# Substitutions in a minibinder against acyl-CoA thioesterase

The target is an acyl-CoA thioesterase from Myxococcota.

Target sequence: MGVVYYANYLRYFEGARAAYWRGLGRSYQDLVAWGVALPVVEAHCHYRRSAYYEDLLGIDVWVSELRGASLRFSYRVVRGDELIADGTTRHAVVGPDGRPRALPPQLRDAIPPVHRP

Starting binder sequence: MFEFSEDGDVFFEEAPVDEDIKIYPTLKPADENGAISDLDAVIRAPPGVSEERMLAALELALEKLEEYVREARQ

Folding the sequences together gives this model.
């Protein structure tokens, strides 16, 4: 049960991404209409503190990087004000054939300006 | 293949849990209370590998890492 709980953060990140798109008035159907998909090709998870199943966890999610053919989401997992885990997922931009594609202008325009610390 | 840092950190080049998914866990030295002080993981996969497969691979890799650390400390 110890570090297996850590793996569940990937599931939490996926849900957070879906909520991110909905908050912008978008969905994965828009990506299909633009001729692209955004498969995850890299994930980074950093476990900082223990958490229990009964804990109420919040997840902050944002786009932290836009590149020519990829983008990165960043995540913070919090319990109240305490940061308990963080991570990123990098997504390749691909077409229906699975080959790399440039980030569509429609996708770039849908994403709020990337914050820089 | 297993490599060890001169600084005492334990690194695994790759957890052998899936033929397409590369997982690179990093373990920081445990404190004197026996708790793992920091755990990190980088997961890489080609486009088209599902997140379900990535999650399952990560679960298995972390189980193996946890067992390795436990056995090494005993």
């Amino acid at each position: 049960m110890g570090v297996v709980y850590y793996a569940n953060y990937l599931r939490y990140f996926e849900g957070a991404r879906a909520a991110y798109w909905r908050g912008l008035g978008r969905s994965y159907q828009d990506l299909v209409a633009w001729g692209v998909a955004l498969p995850v090709v890299e994930a980074h998870c950093h476990y900082r503190r223990s958490a229990y199943y009964e804990d109420l966890l919040g997840i902050d999610v944002w786009v932290s990087e836009l590149r020519g053919a990829s983008l990165r989401f960043s995540y913070r997992v919090v319990r109240g004000d305490e940061l308990i885990a963080d991570g990123t997922t990098r997504h390749a931009v691909v077409g229906p054939d699975g080959r790399p594609r440039a980030l569509p202008p429609q996708l770039r325009d849908a994403i709020p300006p990337v914050h820089r610390p | 293949m297993f490599e060890f840092s001169e600084d005492g950190d334990v690194f695994f080049e790759e957890a052998p849990v899936d033929e397409d998914i590369k997982i690179y866990p990093t373990l920081k030295p445990a404190d004197e209370n026996g708790a793992i002080s920091d755990l990190d993981a980088v997961i890489r996969a080609p486009p088209g590998v599902s997140e379900e497969r990535m999650l399952a691979a990560l679960e298995l890799a972390l189980e193996k890492l946890e067992e390795y650390v436990r056995e090494a400390r005993q």

None of these binders has been made or tested; all structures and binding effects are predictions.

## Variant 1: A41->H, P46->K

Binder strand residue A41 pairs its backbone with target C45, while loop residue P46 grazes target V40 and V41. Histidine and lysine here are predicted to weaken binding greatly. No reliable complex emerges to show why, and the starting design remains the template, the best design so far.

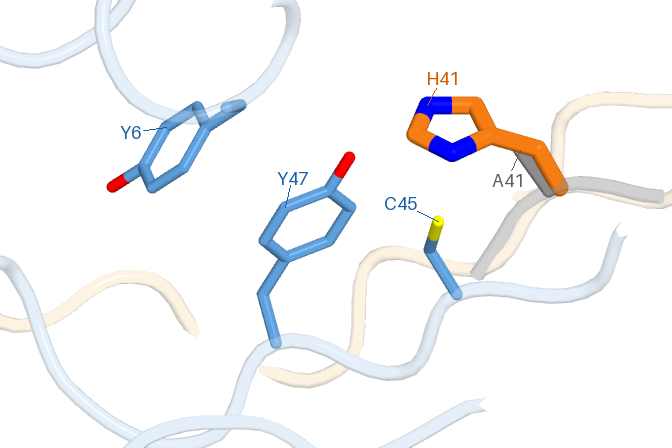
A41->H near target C45 and Y47, with the old side chain gray, the new one orange and target residues blue. Throughout, dashed lines are the polar contacts of just the one model drawn; only those that persist from model to model count as bonds in the text.

## Variant 2: S37->A, A41->H, E67->A

The histidine opposite target C45 now comes with alanines at binder S37 (loop) and E67 (helix), neither a steady contact. The combination is computed to be unfavorable. The binder's placement is uncertain, leaving the cause open.

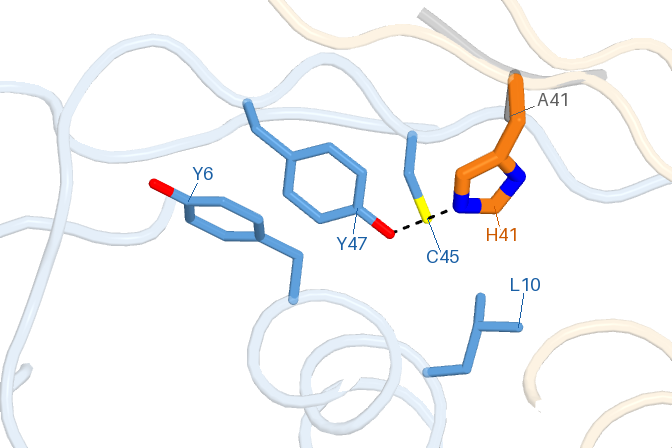
A41->H with target Y6, L10, C45 and Y47.

## Variant 3: D38->E, A41->H, L55->V

On the binder strand, D38 hydrogen-bonds to target H46 and A41 pairs with target C45; helical L55 touches target R11. These substitutions are predicted to improve binding, and the variant becomes the template.

E38 keeps the hydrogen bond and also rests against target H46. H41 retains backbone pairing, contacts target C45 and Y47, and hydrogen-bonds to the latter. V55 meets target L10 and R11. Fuller packing may explain the gain, but H41 also appears in both unfavorable variants, so its company seems to matter.

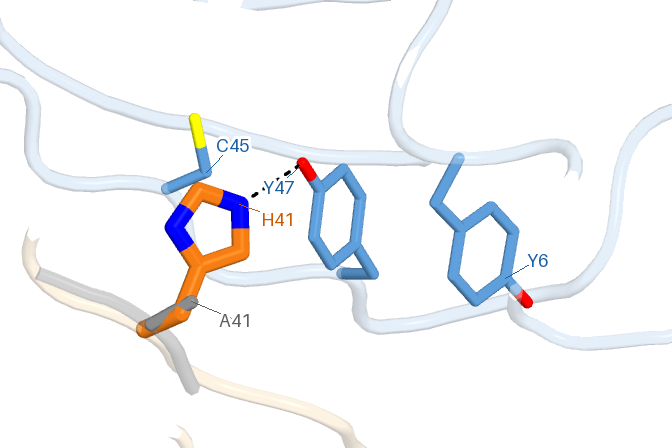
A41->H beside target Y6, C45 and Y47.

## Variant 4: E38->Y, V42->L, A45->G

Along the binder strand, E38 bonds to target H46, V42 touches target H44, and A45 pairs with target V41. The variant is predicted to impair binding severely. It has no dependable docking, perhaps because flexible glycine loosens the strand.

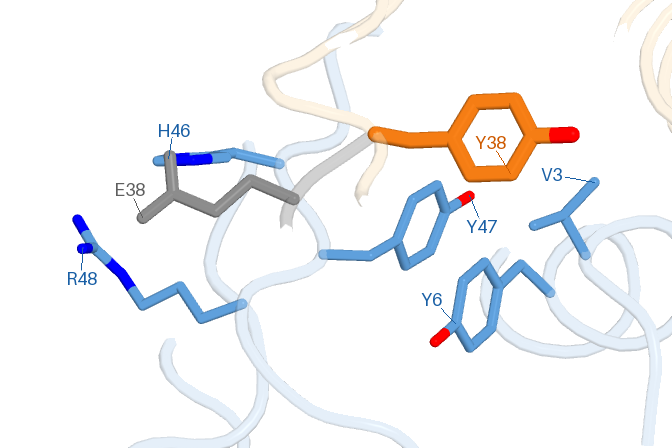
E38->Y laid onto the template's pose, near target H46, Y47 and R48.

## Variant 5: H41->F, L58->A, L62->K

Binder H41 hydrogen-bonds to target Y47. On the helix, L58 contacts target A7 and L10, and L62 contacts target V3 and V4. Replacing all three is computed to be strongly unfavorable. The new contacts are unresolved, but shrinking one leucine and swapping the other for a charge plausibly spoils a hydrophobic face.

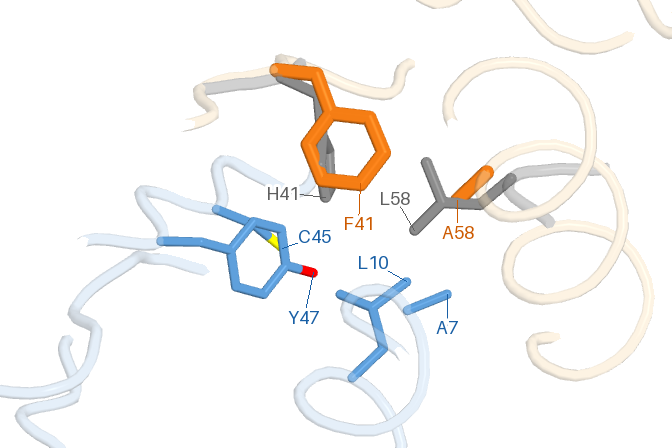
H41->F and L58->A with target A7, L10, C45 and Y47.

## Variant 6: L39->Y, A45->S, E66->R

Binder strand residue L39 lies against target V3, Y6 and Y47, A45 pairs with target V41, and helical E66 touches target V3. Together the substitutions are predicted to weaken binding sharply. Tyrosine may be too bulky here, although no trustworthy complex is available to show it.

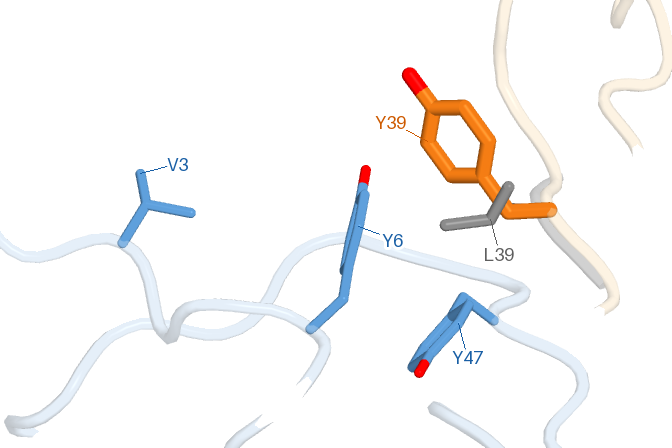
L39->Y among target V3, Y6 and Y47.

## Variant 7: E38->Y, V42->Q

Binder E38 and V42 contact target H46 and H44, respectively. This pair of substitutions is computed to be highly unfavorable, with no clear binding mode. Since binder A45 is intact, the glycine need not be what harms variant 4. The shared Y38 is a suspect but never appears alone.

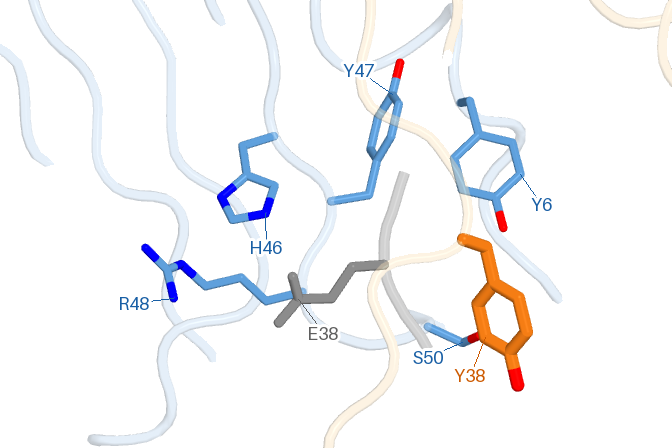
E38->Y near target H46, Y47, R48 and S50.

## Variant 8: D40->K, L58->W

Binder strand residue D40 hydrogen-bonds to target H44, and L58 sits against target A7 and L10. Lysine and tryptophan are predicted to impair binding greatly. With the complex unresolved, crowding by the large ring and the charge reversal are both possible causes.

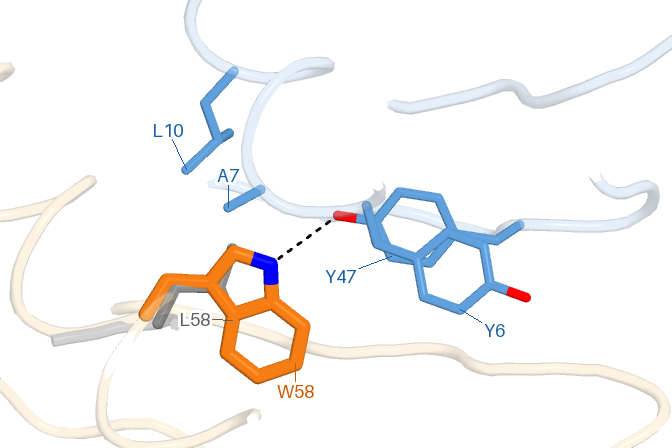
L58->W with target Y6, A7, L10 and Y47.

## Variant 9: I43->E, L58->Q, E66->Q

Binder strand residue I43 pairs with and leans on target A43, L58 meets target A7 and L10, and E66 meets target V3. The set is computed to be very unfavorable and yields no convincing placement. Polar groups at binder positions 43 and 58 would probably be costly to bury against these nonpolar partners.

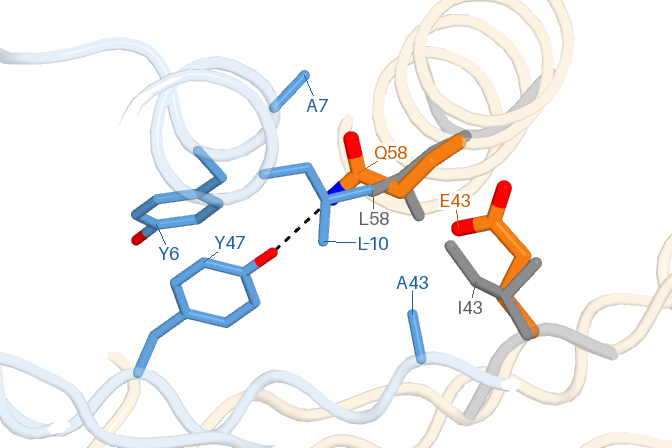
L58->Q and I43->E near target A7, L10 and A43.

## Variant 10: I43->V, E51->A

Binder I43 contacts target A43. Helical E51 forms a salt bridge with target R17, touches target V40 and lies near the like-charged target E14. Shortening both is predicted to weaken binding.

V43 keeps only the backbone pairing, and A51 merely brushes target E14. Lost packing and the lost salt bridge likely outweigh any relief from repulsion and a new contact between binder V42 and target E42.

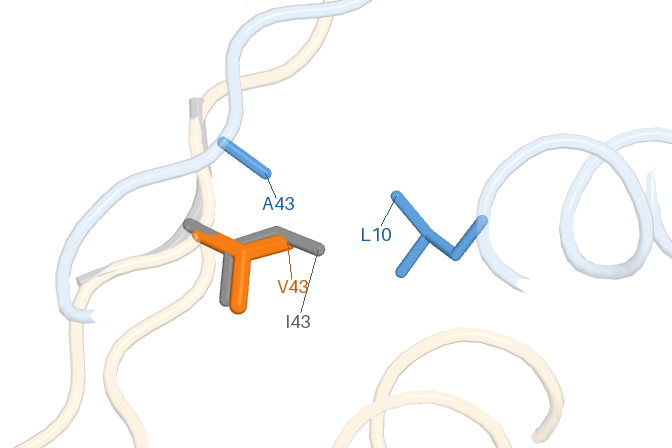
I43->V with target L10 and A43.

## Variant 11: E38->A, P47->M

Binder E38 bonds to target H46, and loop residue P47 rests on target P39 and V41. These substitutions are predicted to impair binding heavily. The bound arrangement is uncertain, but losing a hydrogen-bonding side chain or proline's rigidity could be responsible.

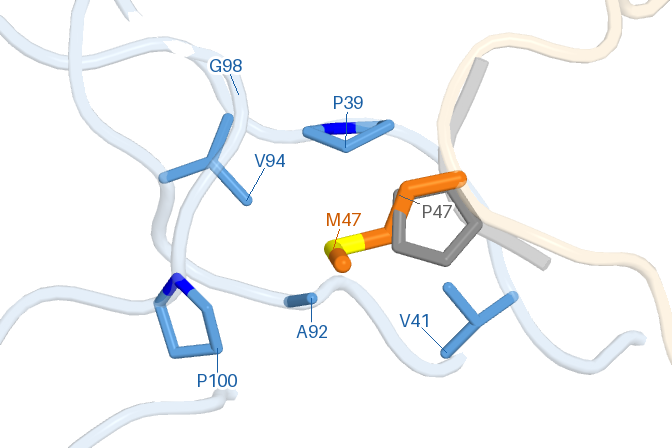
P47->M near target P39, V41 and V94.

## Variant 12: D40->E, R44->K

On the binder strand, D40 bonds to target H44 and R44 forms a salt bridge with target E42. The exchange is computed to be roughly neutral and is not kept.

E40 preserves its bond and reaches target H46, while K44 touches target E42 without the salt bridge. Target V3 gains a backbone hydrogen bond from binder E66 but loses contact with binder L39. The gains and losses may cancel.

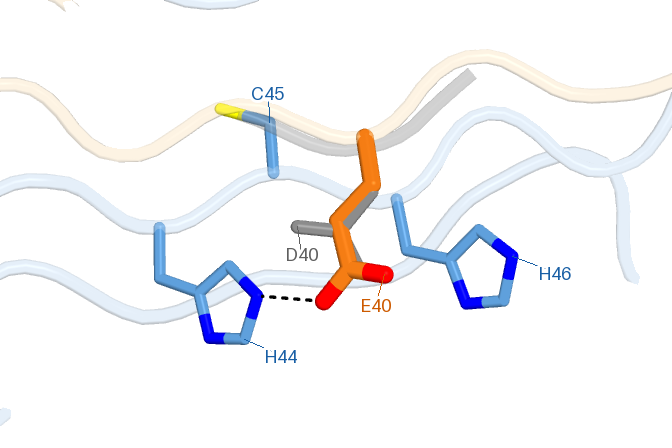
D40->E beside target H44, C45 and H46.

## Variant 13: H41->V, E63->I

Binder H41 engages target C45 and Y47, whereas helical E63 hardly reaches target V4. This variant is predicted to strengthen binding and becomes the template.

V41 keeps the backbone pairing and contact with target Y47 but loses the side-chain hydrogen bond. I63 settles against target V4, and binder I43 picks up target L10. A nonpolar partner for target V4 is a plausible source of the gain.

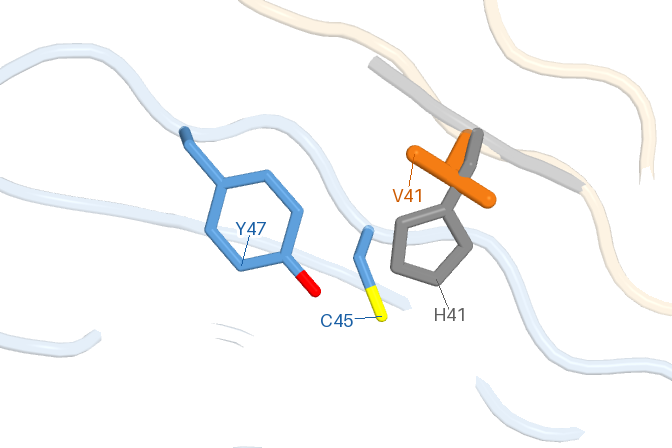
H41->V with target C45 and Y47.

## Variant 14: P25->G, V41->H

Binder P25, on another strand, has no steady target contact; V41 pairs with target C45 and touches target Y47. Glycine and the restored histidine are computed to be favorable, giving a new template that retains I63.

H41 recovers its hydrogen bond to target Y47 and its packing with target C45. Binder E59 gains a salt bridge to target R11 and binder E66 reaches target G2, while binder D40 and I43 lose packing with target H44 and L10, respectively. Histidine may drive the gain, though G25, still without steady contact, could act through the fold.

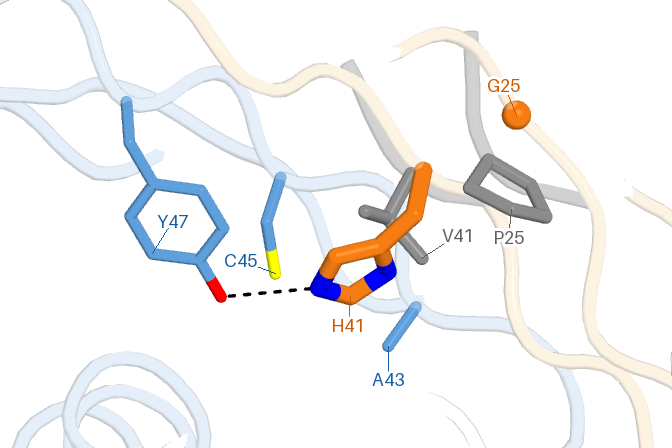
V41->H and P25->G, shown with target A43, C45 and Y47.

## Variant 15: M54->I, K64->R

In the binder helix, M54 touches target V40 and K64 has no lasting target partner. Predicted binding is essentially unchanged, so the template stays. I54 still meets target V40, suggesting that either nonpolar side chain serves, and binder E38 adds packing with target H46.

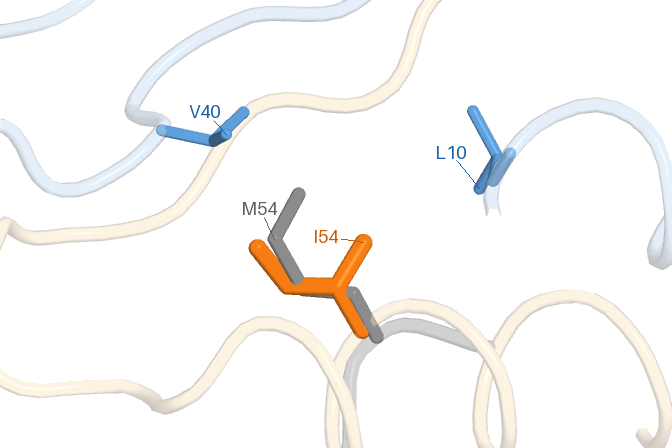
M54->I near target L10 and V40.

## Variant 16: D40->L, E66->L

Binder D40 bonds to target H44. Binder E66 lies against target G2, V3 and V4 and hydrogen-bonds to the V3 backbone. Two leucines are computed to be unfavorable.

L40 touches target H46 instead, L66 has no steady contact, and binder L62 and I63 lose target V4. Leucine's side chain cannot hydrogen-bond, so this end of the helix may have lost an anchor.

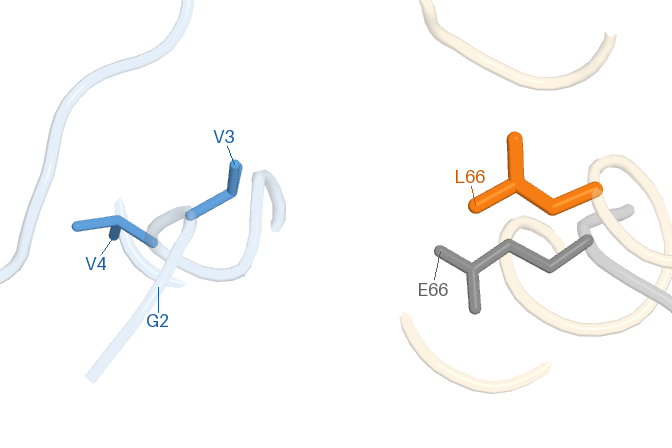
E66->L with target G2, V3 and V4.

## Variant 17: E38->K, E66->R

Binder E38 bonds to target H46, and E66 to the backbone of target V3. Reversing both charges is predicted to weaken binding greatly.

K38 only skims target Y47 and R48, and R66 scarcely meets target Y6. Binder I36 and L62 gain contacts with target Y6, while other helix contacts disappear. Losing the hydrogen-bond acceptors is a likely cause, possibly compounded by repulsion from target R48.

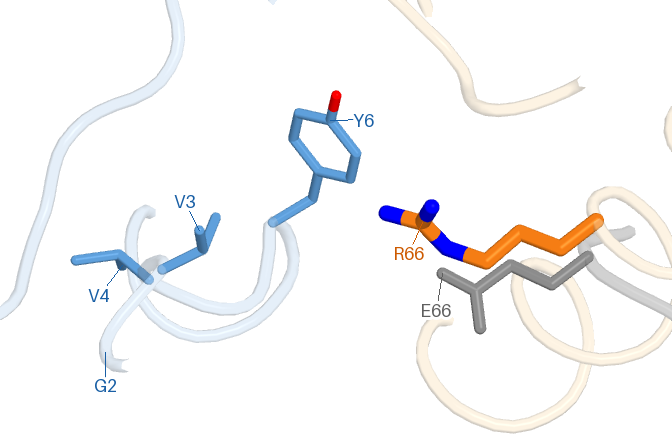
E66->R near target G2, V3, V4 and Y6.

## Variant 18: E32->V, P47->I

Both binder positions lie in loops: E32 has no steady contact, and P47 rests on target P39 and V41. The variant is computed to be strongly unfavorable and cannot be placed reliably. As in variant 11, proline's shape may matter, though its effect is not isolated.

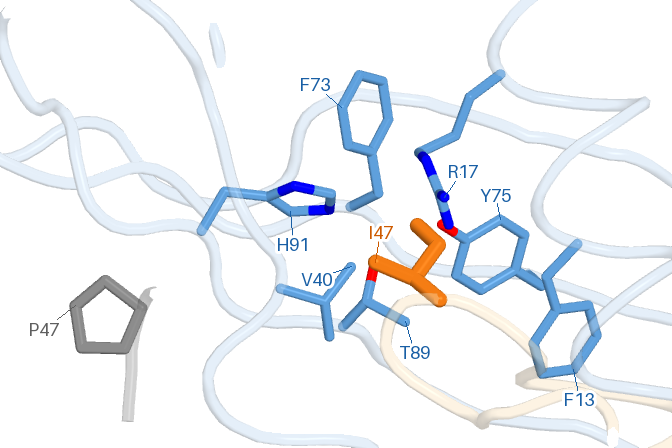
P47->I laid onto the template's pose, with target F13, R17, V40 and H91.

## Variant 19: D40->Q, V55->H

Binder D40 bonds to target H44, and V55 contacts target A7, L10 and R11. The substitutions are predicted to leave binding about the same and are not carried forward.

Q40 trades its bond for contact with target H46. H55 loses target L10 but hydrogen-bonds to target R11 and the target A7 backbone. These bonds may offset the losses, which include some packing by binder V42, E51 and E59.

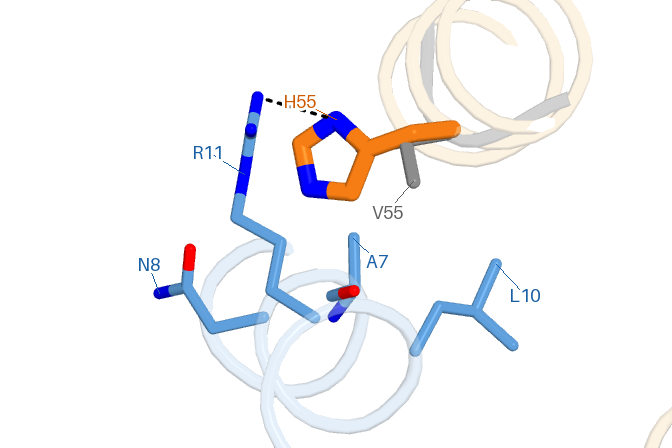
V55->H with target A7, N8, L10 and R11.

## The resulting design

Variant 14 is the best overall. Together, its substitutions P25->G, D38->E, A41->H, L55->V and E63->I are predicted to improve binding greatly over the start, with a confidently modelled interface.

Final binder sequence: MFEFSEDGDVFFEEAPVDEDIKIYGTLKPADENGAISELDHVIRAPPGVSEERMVAALELALIKLEEYVREARQ

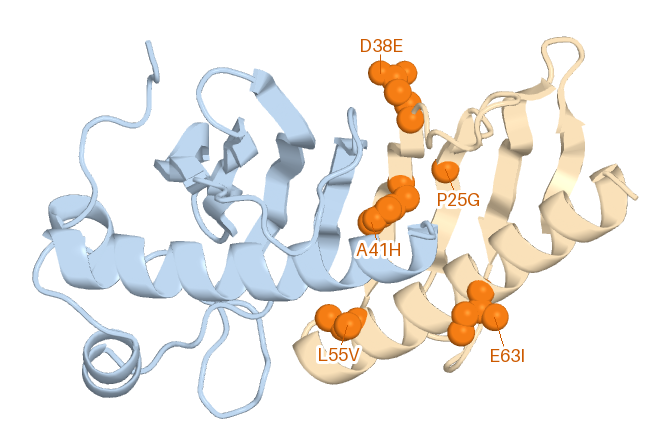
The final complex, with the target pale blue, the binder pale orange and side chains that differ from the start as orange spheres.

## What this target wants from a binder

The predictions favor a binder strand whose positions 39, 41, 43 and 45 pair with the backbone of target Y47, C45, A43 and V41. On the binder, they favor nonpolar L39 and I43, a histidine at 41 that bonds to target Y47, an acid at 38 for target H46, and proline at 47. Binder positions 40 and 44 appear to tolerate similar polar residues.

Along the binder helix, the favored pattern is medium-sized nonpolar side chains at 54, 58, 62 and 63, covering target V40, A7, V3 and V4, with valine or histidine at 55. Glutamates at 51, 59 and 66 engage target R17, R11 and the V3 backbone.

The predictions disfavor variants that reverse the binder's acidic charges at 38, 40 or 66, put tyrosine at 38 or 39, or replace I43, A45, P47 or L58. Because every variant combines substitutions, each single-position preference remains an inference.